Client: Which surface does this nanobody cover on the mitochondrial single-stranded DNA-binding protein of Bemisia tabaci?

The target is: MFSQTVYNLISKGRPCFRNQFVRSFCSPVGSNVEKSINEVRLLGRVGAEPEKRGSEEHPVVTFQLATDTSYRNSAGEITQKTEWHRIAVFRPKLRDTVYDYLQKGKRVYVAGRISYGSMTTESGSTVNLCSIIADDIIFLHS

The starting binder is: QVQLQESGGGLVQAGGSLRLSCAASGSTYNFDYMGWYRQAPGKQREFVAISIDGGTRYAGSVKGRFTISRDNAKNTVYLQMNSLEPEDTAVYYCNVGFFNYKYWGQGTQVTVSA

The two are predicted to dock like this:
């Protein structure tokens, strides 16, 4: 005996906007299965030389990407916040290009998705390692 | 393929020290994490310590007595075990991974006599 299979969604995807089409939870009971969107776009600078990670069977190249914002704090001072993003490149051609070509200080655009690697610690607790899996990278000047 | 080789186990008197090593072969690439678990007789496997980029975590029962470290150039993780107690008697397993790929060693026996 099989559970009611979720009916196919139309392959056209929509951005997942919290404010318009999607509640904070999945669709209501009895509706079509809600399609998910997992997209990240970053434009920033590479913080260090890319590194080889993984295994011979599952190679990956990773690097840190810095993005900056400026804002005025409650004391009226202009403050700069830098955030670091771990980028992972699995696609063979892109991975090899990144490893061979990308250098610290280069400016890149990254399109990808968020991924969490995890392991279980004591009492079922987990440690999550957040990465952006790159689908595409555009190498800018410099 | 990735293979893990634990070493450094053995028999030691309470209060003594041992250093475990786990070397990964079959890959020249680094892992996201490397760590140690243990399984005592009659108990489920439990977390001991983990080394991730820039940080470490320890089970409460070993904090202050055990120190994890890793050498990425050798793809090797270490567990320095000091002030050993009979309750530390277990098979110690190396665990490494990245993303959804996880690898386990065959284990090394540590026995702490009273």
């Amino acid at each position: 005996m099989f559970s009611q299979t979720v009916y196919n969604l139309i392959s056209k995807g929509r951005p997942c906007f919290r404010n318009q089409f999607v509640r904070s939870f999945c669709s209501p009971v009895g509706s079509n299965v809600e399609k998910s969107i997992n997209e990240v776009r970053l434009l920033g600078r590479v913080g260090a030389e890319p590194e080889k990670r993984g295994s011979e069977e599952h190679p990956v190249v990773t690097f840190q990407l810095a993005t900056d914002t400026s804002y005025r704090n409650s004391a009226g001072e202009i403050t700069q916040k830098t955030e670091w993003h771990r980028i992972a490149v699995f696609r063979p051609k892109l991975r090899d290009t990144v490893y061979d070509y990308l250098q610290k200080g280069k400016r890149v655009y990254v399109a990808g998705r968020i991924s969490y690697g995890s392991m279980t610690t004591e009492s079922g607790s987990t440690v999550n390692l957040c990465s952006i899996i790159a689908d595409d990278i555009i190498f800018l000047h410099s | 393929q990735v293979q893990l080789q634990e070493s450094g186990g053995g028999l030691v008197q309470a209060g003594g020290s041992l250093r475990l090593s786990c070397a990964a072969s079959g890959s020249t690439y680094n892992f996201d994490y490397m760590g140690w678990y243990r399984q005592a007789p009659g108990k489920q496997r439990e977390f001991v310590a983990i080394s991730i980029d820039g940080g470490t975590r320890y089970a409460g029962s070993v904090k202050g007595r055990f120190t994890i470290s890793r050498d990425n150039a050798k793809n090797t993780v270490y567990l320095q075990m000091n002030s050993l107690e009979p309750e530390d008697t277990a098979v110690y397993y190396c665990n490494v991974g990245f993303f959804n790929y996880k690898y386990w060693g065959q284990g090394t026996q540590v026995t702490v006599s009273a």

Consultant: It covers several strands and their loops. Binder CDR1 follows target Lys52 to Glu56 and reaches Arg86, CDR3 meets target His58 and the patch around Phe90, and CDR2 and the framework lie near target Met119 and Val127. Numbering is sequential along each chain, with no antibody scheme. All structures and binding outcomes here are computed, not measured.

Client: If the starting binder acquires p.Tyr101Phe and p.Lys102Asn, which way does binding move?

Consultant: Downward, the prediction says. In CDR3, Phe101 still rests against target His58, but Asn102 loses lysine's hydrogen bond to the target Ser118 backbone, perhaps because it is too short.

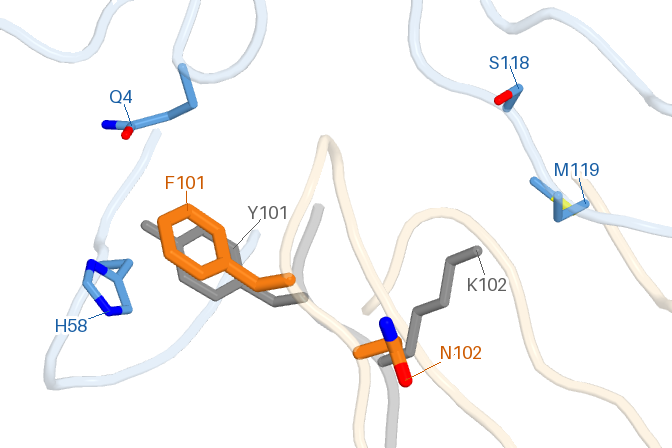
Changes p.Tyr101Phe and p.Lys102Asn near target His58 and Ser118, with old side chains gray, new ones orange and target residues blue. Throughout, dashed lines are the polar contacts of just the one model drawn; the text counts only contacts that most of the models share.

Client: Is the mutant with p.Ile52Val and p.Tyr103Val a poorer binder?

Consultant: Yes, it is predicted to be far poorer, with no reliable placement on the target. Beforehand, binder Ile52 only grazes target Val127, and binder Tyr103 skims target Ser55 and His58. Such light contacts don't explain the drop.

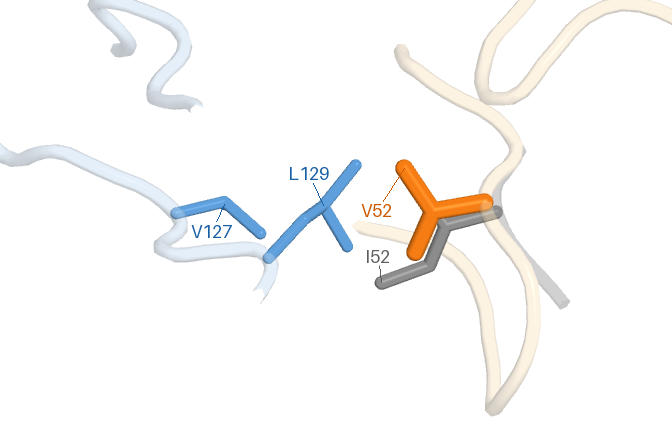
Change p.Ile52Val beside target Val127 and Leu129.

Client: Would a mutant with p.Asp32Ser, p.Ala59Gly and p.Phe98Tyr lose grip?

Consultant: Yes, its modelled grip loosens. Binder position 32 trades salt bridges with target Arg53 and Arg86 for a hydrogen bond to Arg86, while binder position 59 stays peripheral. Binder Tyr98 adds hydrogen bonds to target Ser55 and His58, so new bonds don't guarantee a net gain.

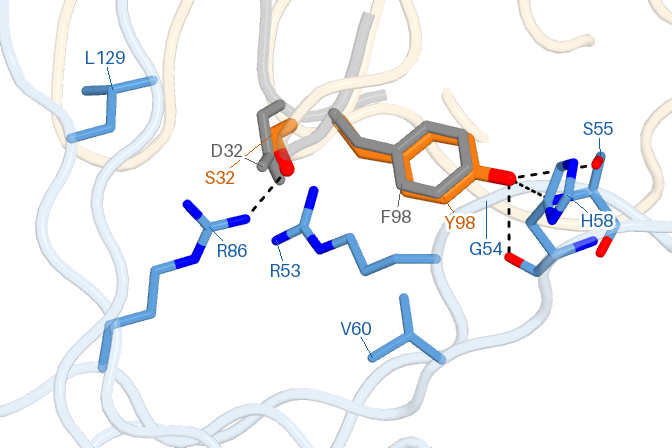
Changes p.Phe98Tyr and p.Asp32Ser with target Arg53, Ser55, His58 and Arg86.

Client: Where does binding go with p.Tyr33Glu and p.Phe99Trp?

Consultant: Downward, by prediction. Binder Glu33 still touches target Met119, and the bulkier Trp99 exchanges target Ala88 for Ser115. Binder Ile50 and Lys102 lose their holds on target Met119 and Ser118, which suggests a disturbed fit along that strand.

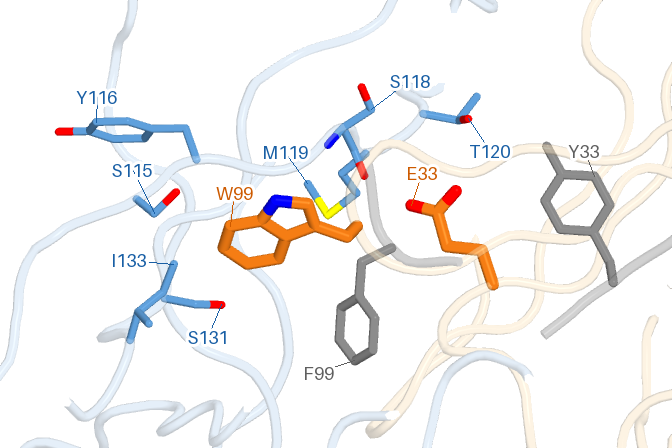
Changes p.Phe99Trp and p.Tyr33Glu with target Ser115, Met119, Ser131 and Ile133.

Client: Do p.Phe98Ser and p.Tyr101Met make a poorer binder?

Consultant: Yes, a poorer one is predicted, so the start remains the incumbent, our best so far. Binder Ser98 bonds to the target Gly54 backbone but gives up the ring's contact with target Ser55, His58 and Val60. Binder Met101 touches target Gly54 and His58, apparently without compensating.

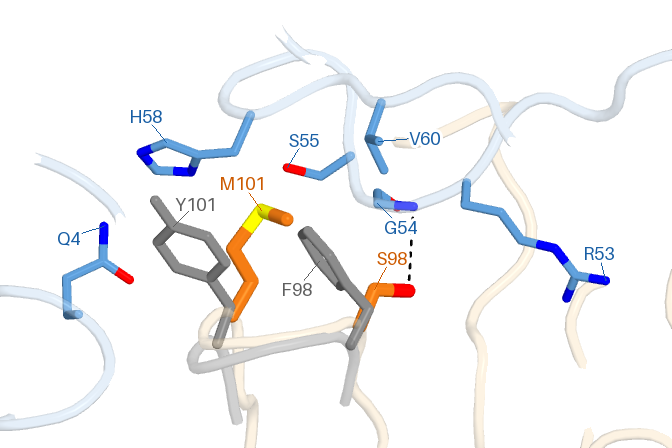
Changes p.Phe98Ser and p.Tyr101Met with target Gly54, Ser55, His58 and Val60.

Client: Would p.Thr28Ile with p.Phe98Trp loosen the grip?

Consultant: No, the predicted grip tightens, and this mutant becomes the incumbent. Binder Trp98 lies against the target loop and bonds to its His58 backbone, plausibly because indole combines a broad face with a hydrogen-bond donor. Binder Ile28 loses threonine's bond to target Glu56, but neighbouring Ser27 and Tyr29 gain backbone bonds to target Glu56 and Gly54. Either change could be responsible.

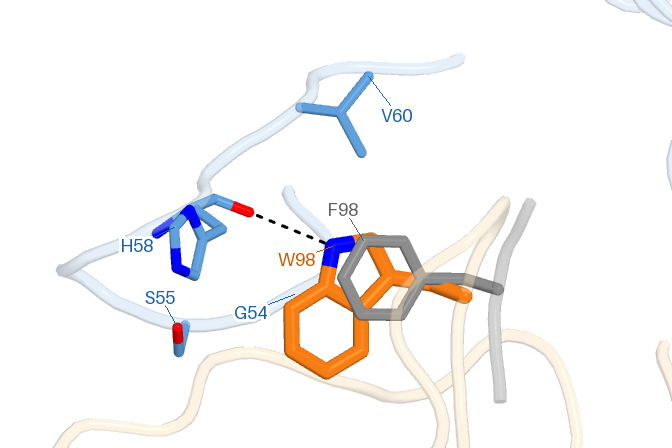
Change p.Phe98Trp with target Gly54, Ser55, His58 and Val60.

Client: If that incumbent takes p.Trp98Phe and p.Lys102Asn, which way does binding move?

Consultant: Downward, as computed. CDR3 loses its hydrogen bonds to the target backbone at His58 and Ser118. Both mutants carrying Asn102 fare worse, though neither isolates it.

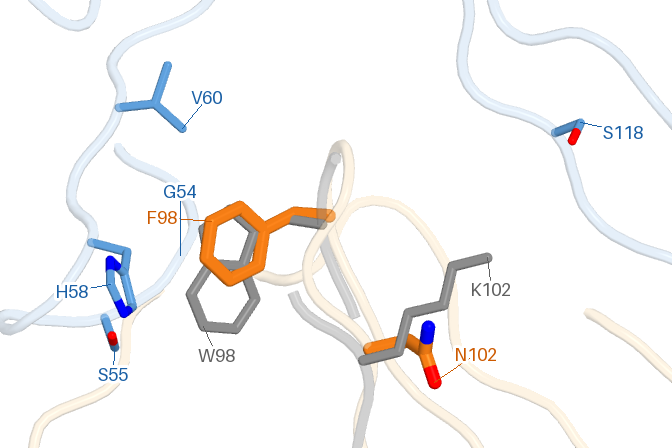
Changes p.Trp98Phe and p.Lys102Asn with target Gly54, His58 and Ser118.

Client: Is the mutant with p.Tyr29Trp and p.Asp32Ser poorer than the incumbent?

Consultant: Yes, far poorer in the prediction. The incumbent's Tyr29 lies along target Lys52 to Glu56, and its Asp32 pairs with target Arg53 and Arg86. The mutant has no dependable arrangement, so its contacts can't show which change matters.

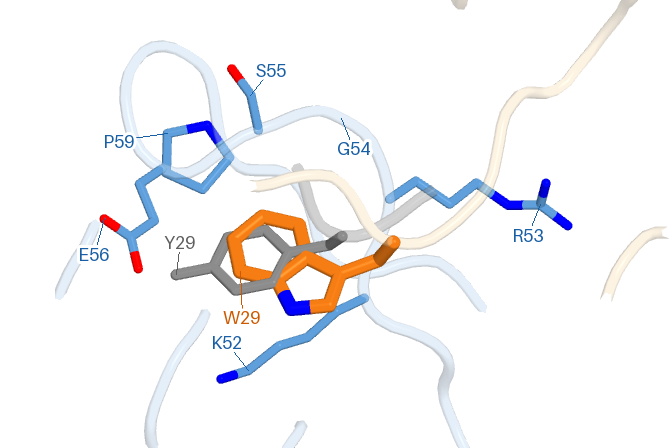
Change p.Tyr29Trp with target Lys52 to Glu56 and Pro59.

Client: Would the incumbent lose grip with p.Asp32Leu and p.Gly54Arg?

Consultant: No, its grip is expected to tighten, and both changes carry forward. Binder Leu32 leans on target Arg53 and Arg86, whose long side chains offer nonpolar surface as well as charge. Binder Asp53 gains a salt bridge to target Arg86, possibly taking over from Asp32. The binder's new Arg54 only brushes target Ala48, but its contribution can't be separated.

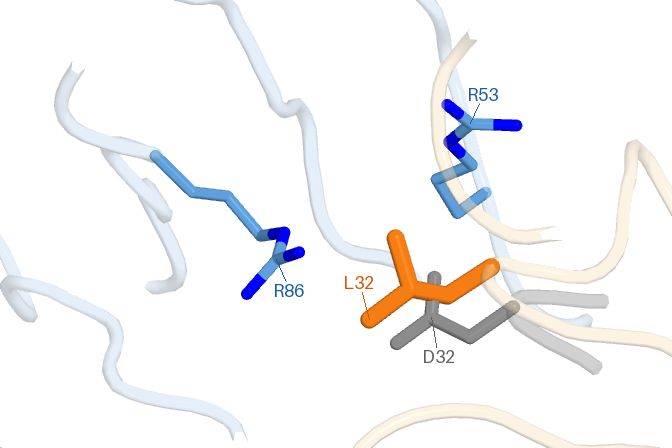
Change p.Asp32Leu with target Arg53 and Arg86.

Client: Which direction does binding take with p.Ser27His, p.Tyr29Lys and p.Leu32Tyr?

Consultant: Steeply downward, by prediction, with no trustworthy placement. The replaced CDR1 residues cover target Lys52 to Glu56 and Arg86. Lysine may be unwelcome beside that positive charge, but this is only an inference.

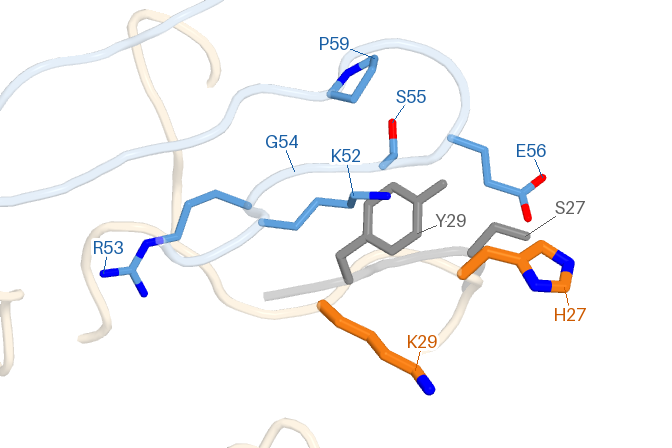
Changes p.Tyr29Lys and p.Ser27His, overlaid on the incumbent's pose, with target Lys52 to Glu56.

Client: Do p.Tyr29Phe and p.Tyr101Asn give a poorer binder?

Consultant: Yes, the modelled binding is poorer. Binder Phe29 keeps tyrosine's contacts, whereas Asn101 loses both the ring contact and the hydrogen bond with target His58. That makes position 101 the likelier cause.

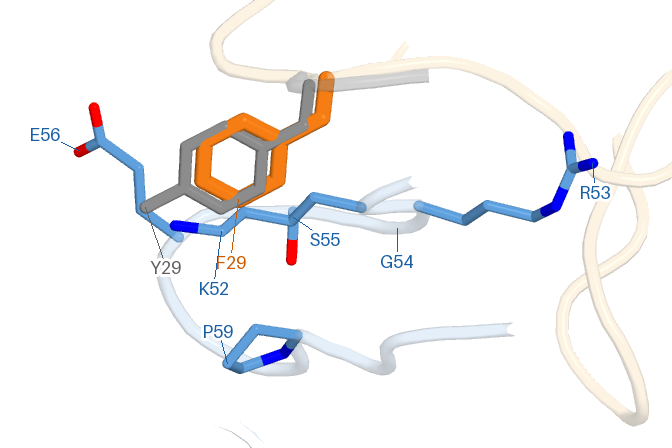
Change p.Tyr29Phe with target Lys52 to Glu56 and Pro59.

Client: Would a mutant with p.Tyr29Ser and p.Asn30Glu lose grip?

Consultant: Yes, its predicted grip loosens greatly, and its position becomes uncertain. Serine removes the ring lying along the target loop. Binder Asn30 bonds to target Glu51 and Arg53, so glutamate there might be repelled by Glu51.

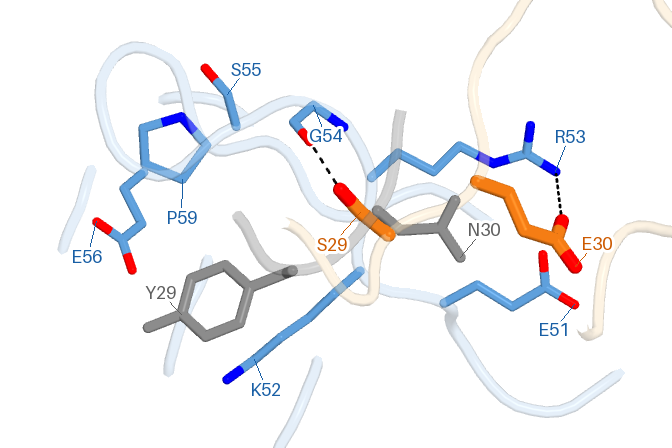
Changes p.Tyr29Ser and p.Asn30Glu with target Glu51 to Glu56.

Client: Where does binding move with p.Tyr29Asp and p.Phe99Lys?

Consultant: Far downward, as computed, with no credible bound arrangement. Both rings give way to charges. Binder Phe99 covers target Val60, Thr62, Ala88, Phe90 and Ser131, an uncharged patch that probably suits lysine badly.

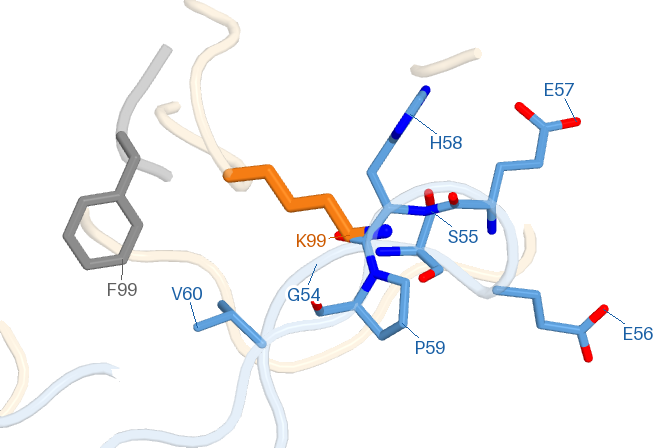
Change p.Phe99Lys, overlaid on the incumbent's pose, with target Gly54 to Val60.

Client: Is the mutant with p.Tyr29Trp, p.Asn30Ser and p.Ile52Val a poorer binder?

Consultant: No, it is predicted to bind better and becomes the incumbent. Binder Trp29 reaches target Pro59, Ser30 bonds to the target Lys52 backbone, and both keep their backbone bonds with target Gly54. Binder Val52 retains target Leu129 but leaves Arg86, while the framework gains contact with target Met119, Glu122 and Val127. Trp29 and Val52 each appear in an earlier, much worse mutant, so their company seems to matter.

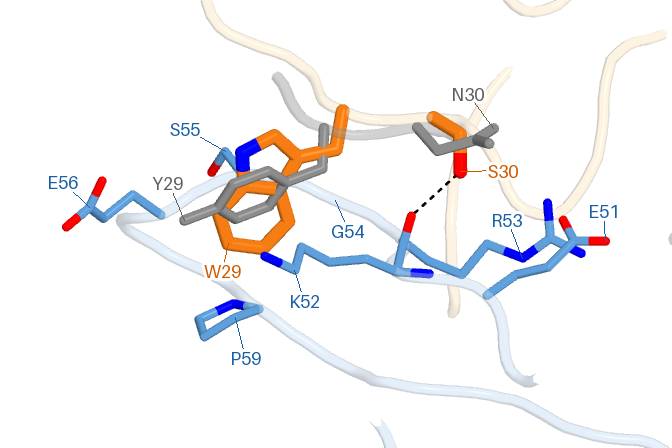
Changes p.Tyr29Trp and p.Asn30Ser with target Lys52, Gly54 and Pro59.

Client: Would p.Trp29Tyr with p.Leu32Asp cost that incumbent grip?

Consultant: Yes, the modelled grip loosens. Binder Asp32 regains its salt bridges with target Arg53 and Arg86, but the binder shifts, and its Arg45 and Phe47 no longer rest on target Glu122 and Val127. Overall seating may count for more than those charge pairs.

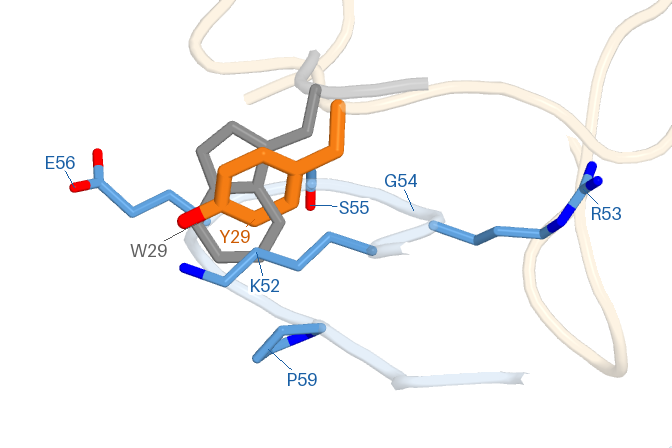
Change p.Trp29Tyr with target Lys52 to Glu56 and Pro59.

Client: If the incumbent acquires p.Phe31Asn and p.Phe99Tyr, which way does binding move?

Consultant: Sharply downward, the prediction says. Binder Asn31 keeps the backbone bond to target Arg53. Binder Tyr99 leaves target Thr62 but bonds to Ser131, and binder Arg45 stops leaning on target Glu122. These modest differences don't account for so large a fall.

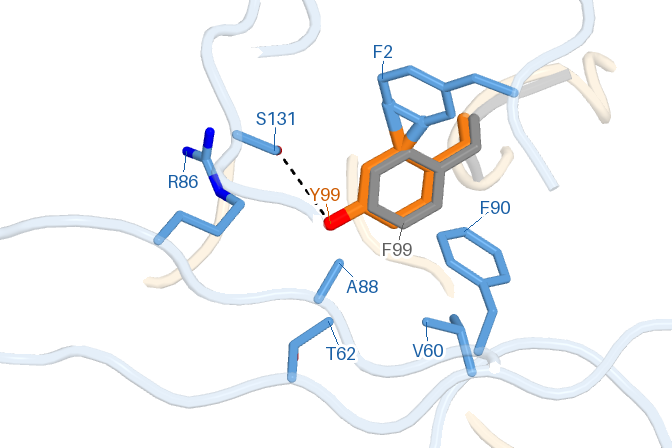
Change p.Phe99Tyr with target Val60, Thr62, Ala88, Phe90 and Ser131.

Client: Which design comes out best overall?

Consultant: The one carrying p.Thr28Ile, p.Tyr29Trp, p.Asn30Ser, p.Asp32Leu, p.Ile52Val, p.Gly54Arg and p.Phe98Trp. It is predicted to bind far better than the start, with a confidently modelled interface.

Its sequence is: QVQLQESGGGLVQAGGSLRLSCAASGSIWSFLYMGWYRQAPGKQREFVAISVDRGTRYAGSVKGRFTISRDNAKNTVYLQMNSLEPEDTAVYYCNVGWFNYKYWGQGTQVTVSA

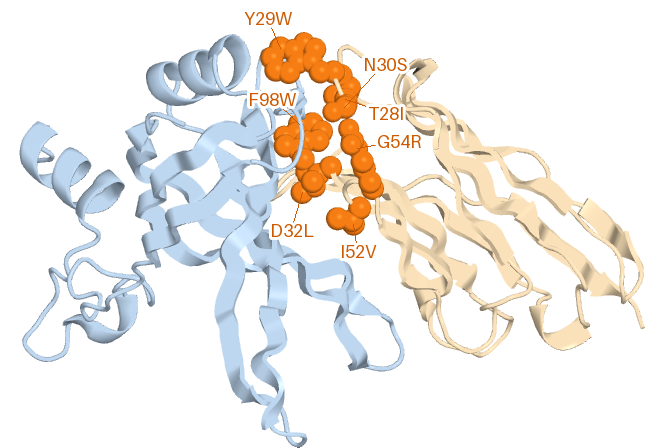
The whole final complex, with the target pale blue, the binder pale orange and side chains differing from the start as orange spheres.

Client: What does this target want from a binder?

Consultant: The predictions favor large aromatics around the target's Gly54 to His58 loop: tryptophan at binder positions 29 and 98, and tyrosine at 101. Binder positions 29 and 30 hold target Gly54 backbone to backbone, with a small, neutral serine fitting at 30. By target Arg53 and Arg86, the favored pairing is binder Leu32 for nonpolar contact and Asp53 for charge. The best design also keeps Phe99 on the target's Phe90 patch, Lys102 reaching the target Ser118 backbone, and Tyr33 and the framework seated around target Met119 to Leu129.

The predictions disfavor small or charged residues at binder position 29, replacing Phe99, and shortening positions 98, 101 or 102. Because every mutant combines changes, these preferences are inferences, and each is best judged together with its neighbours.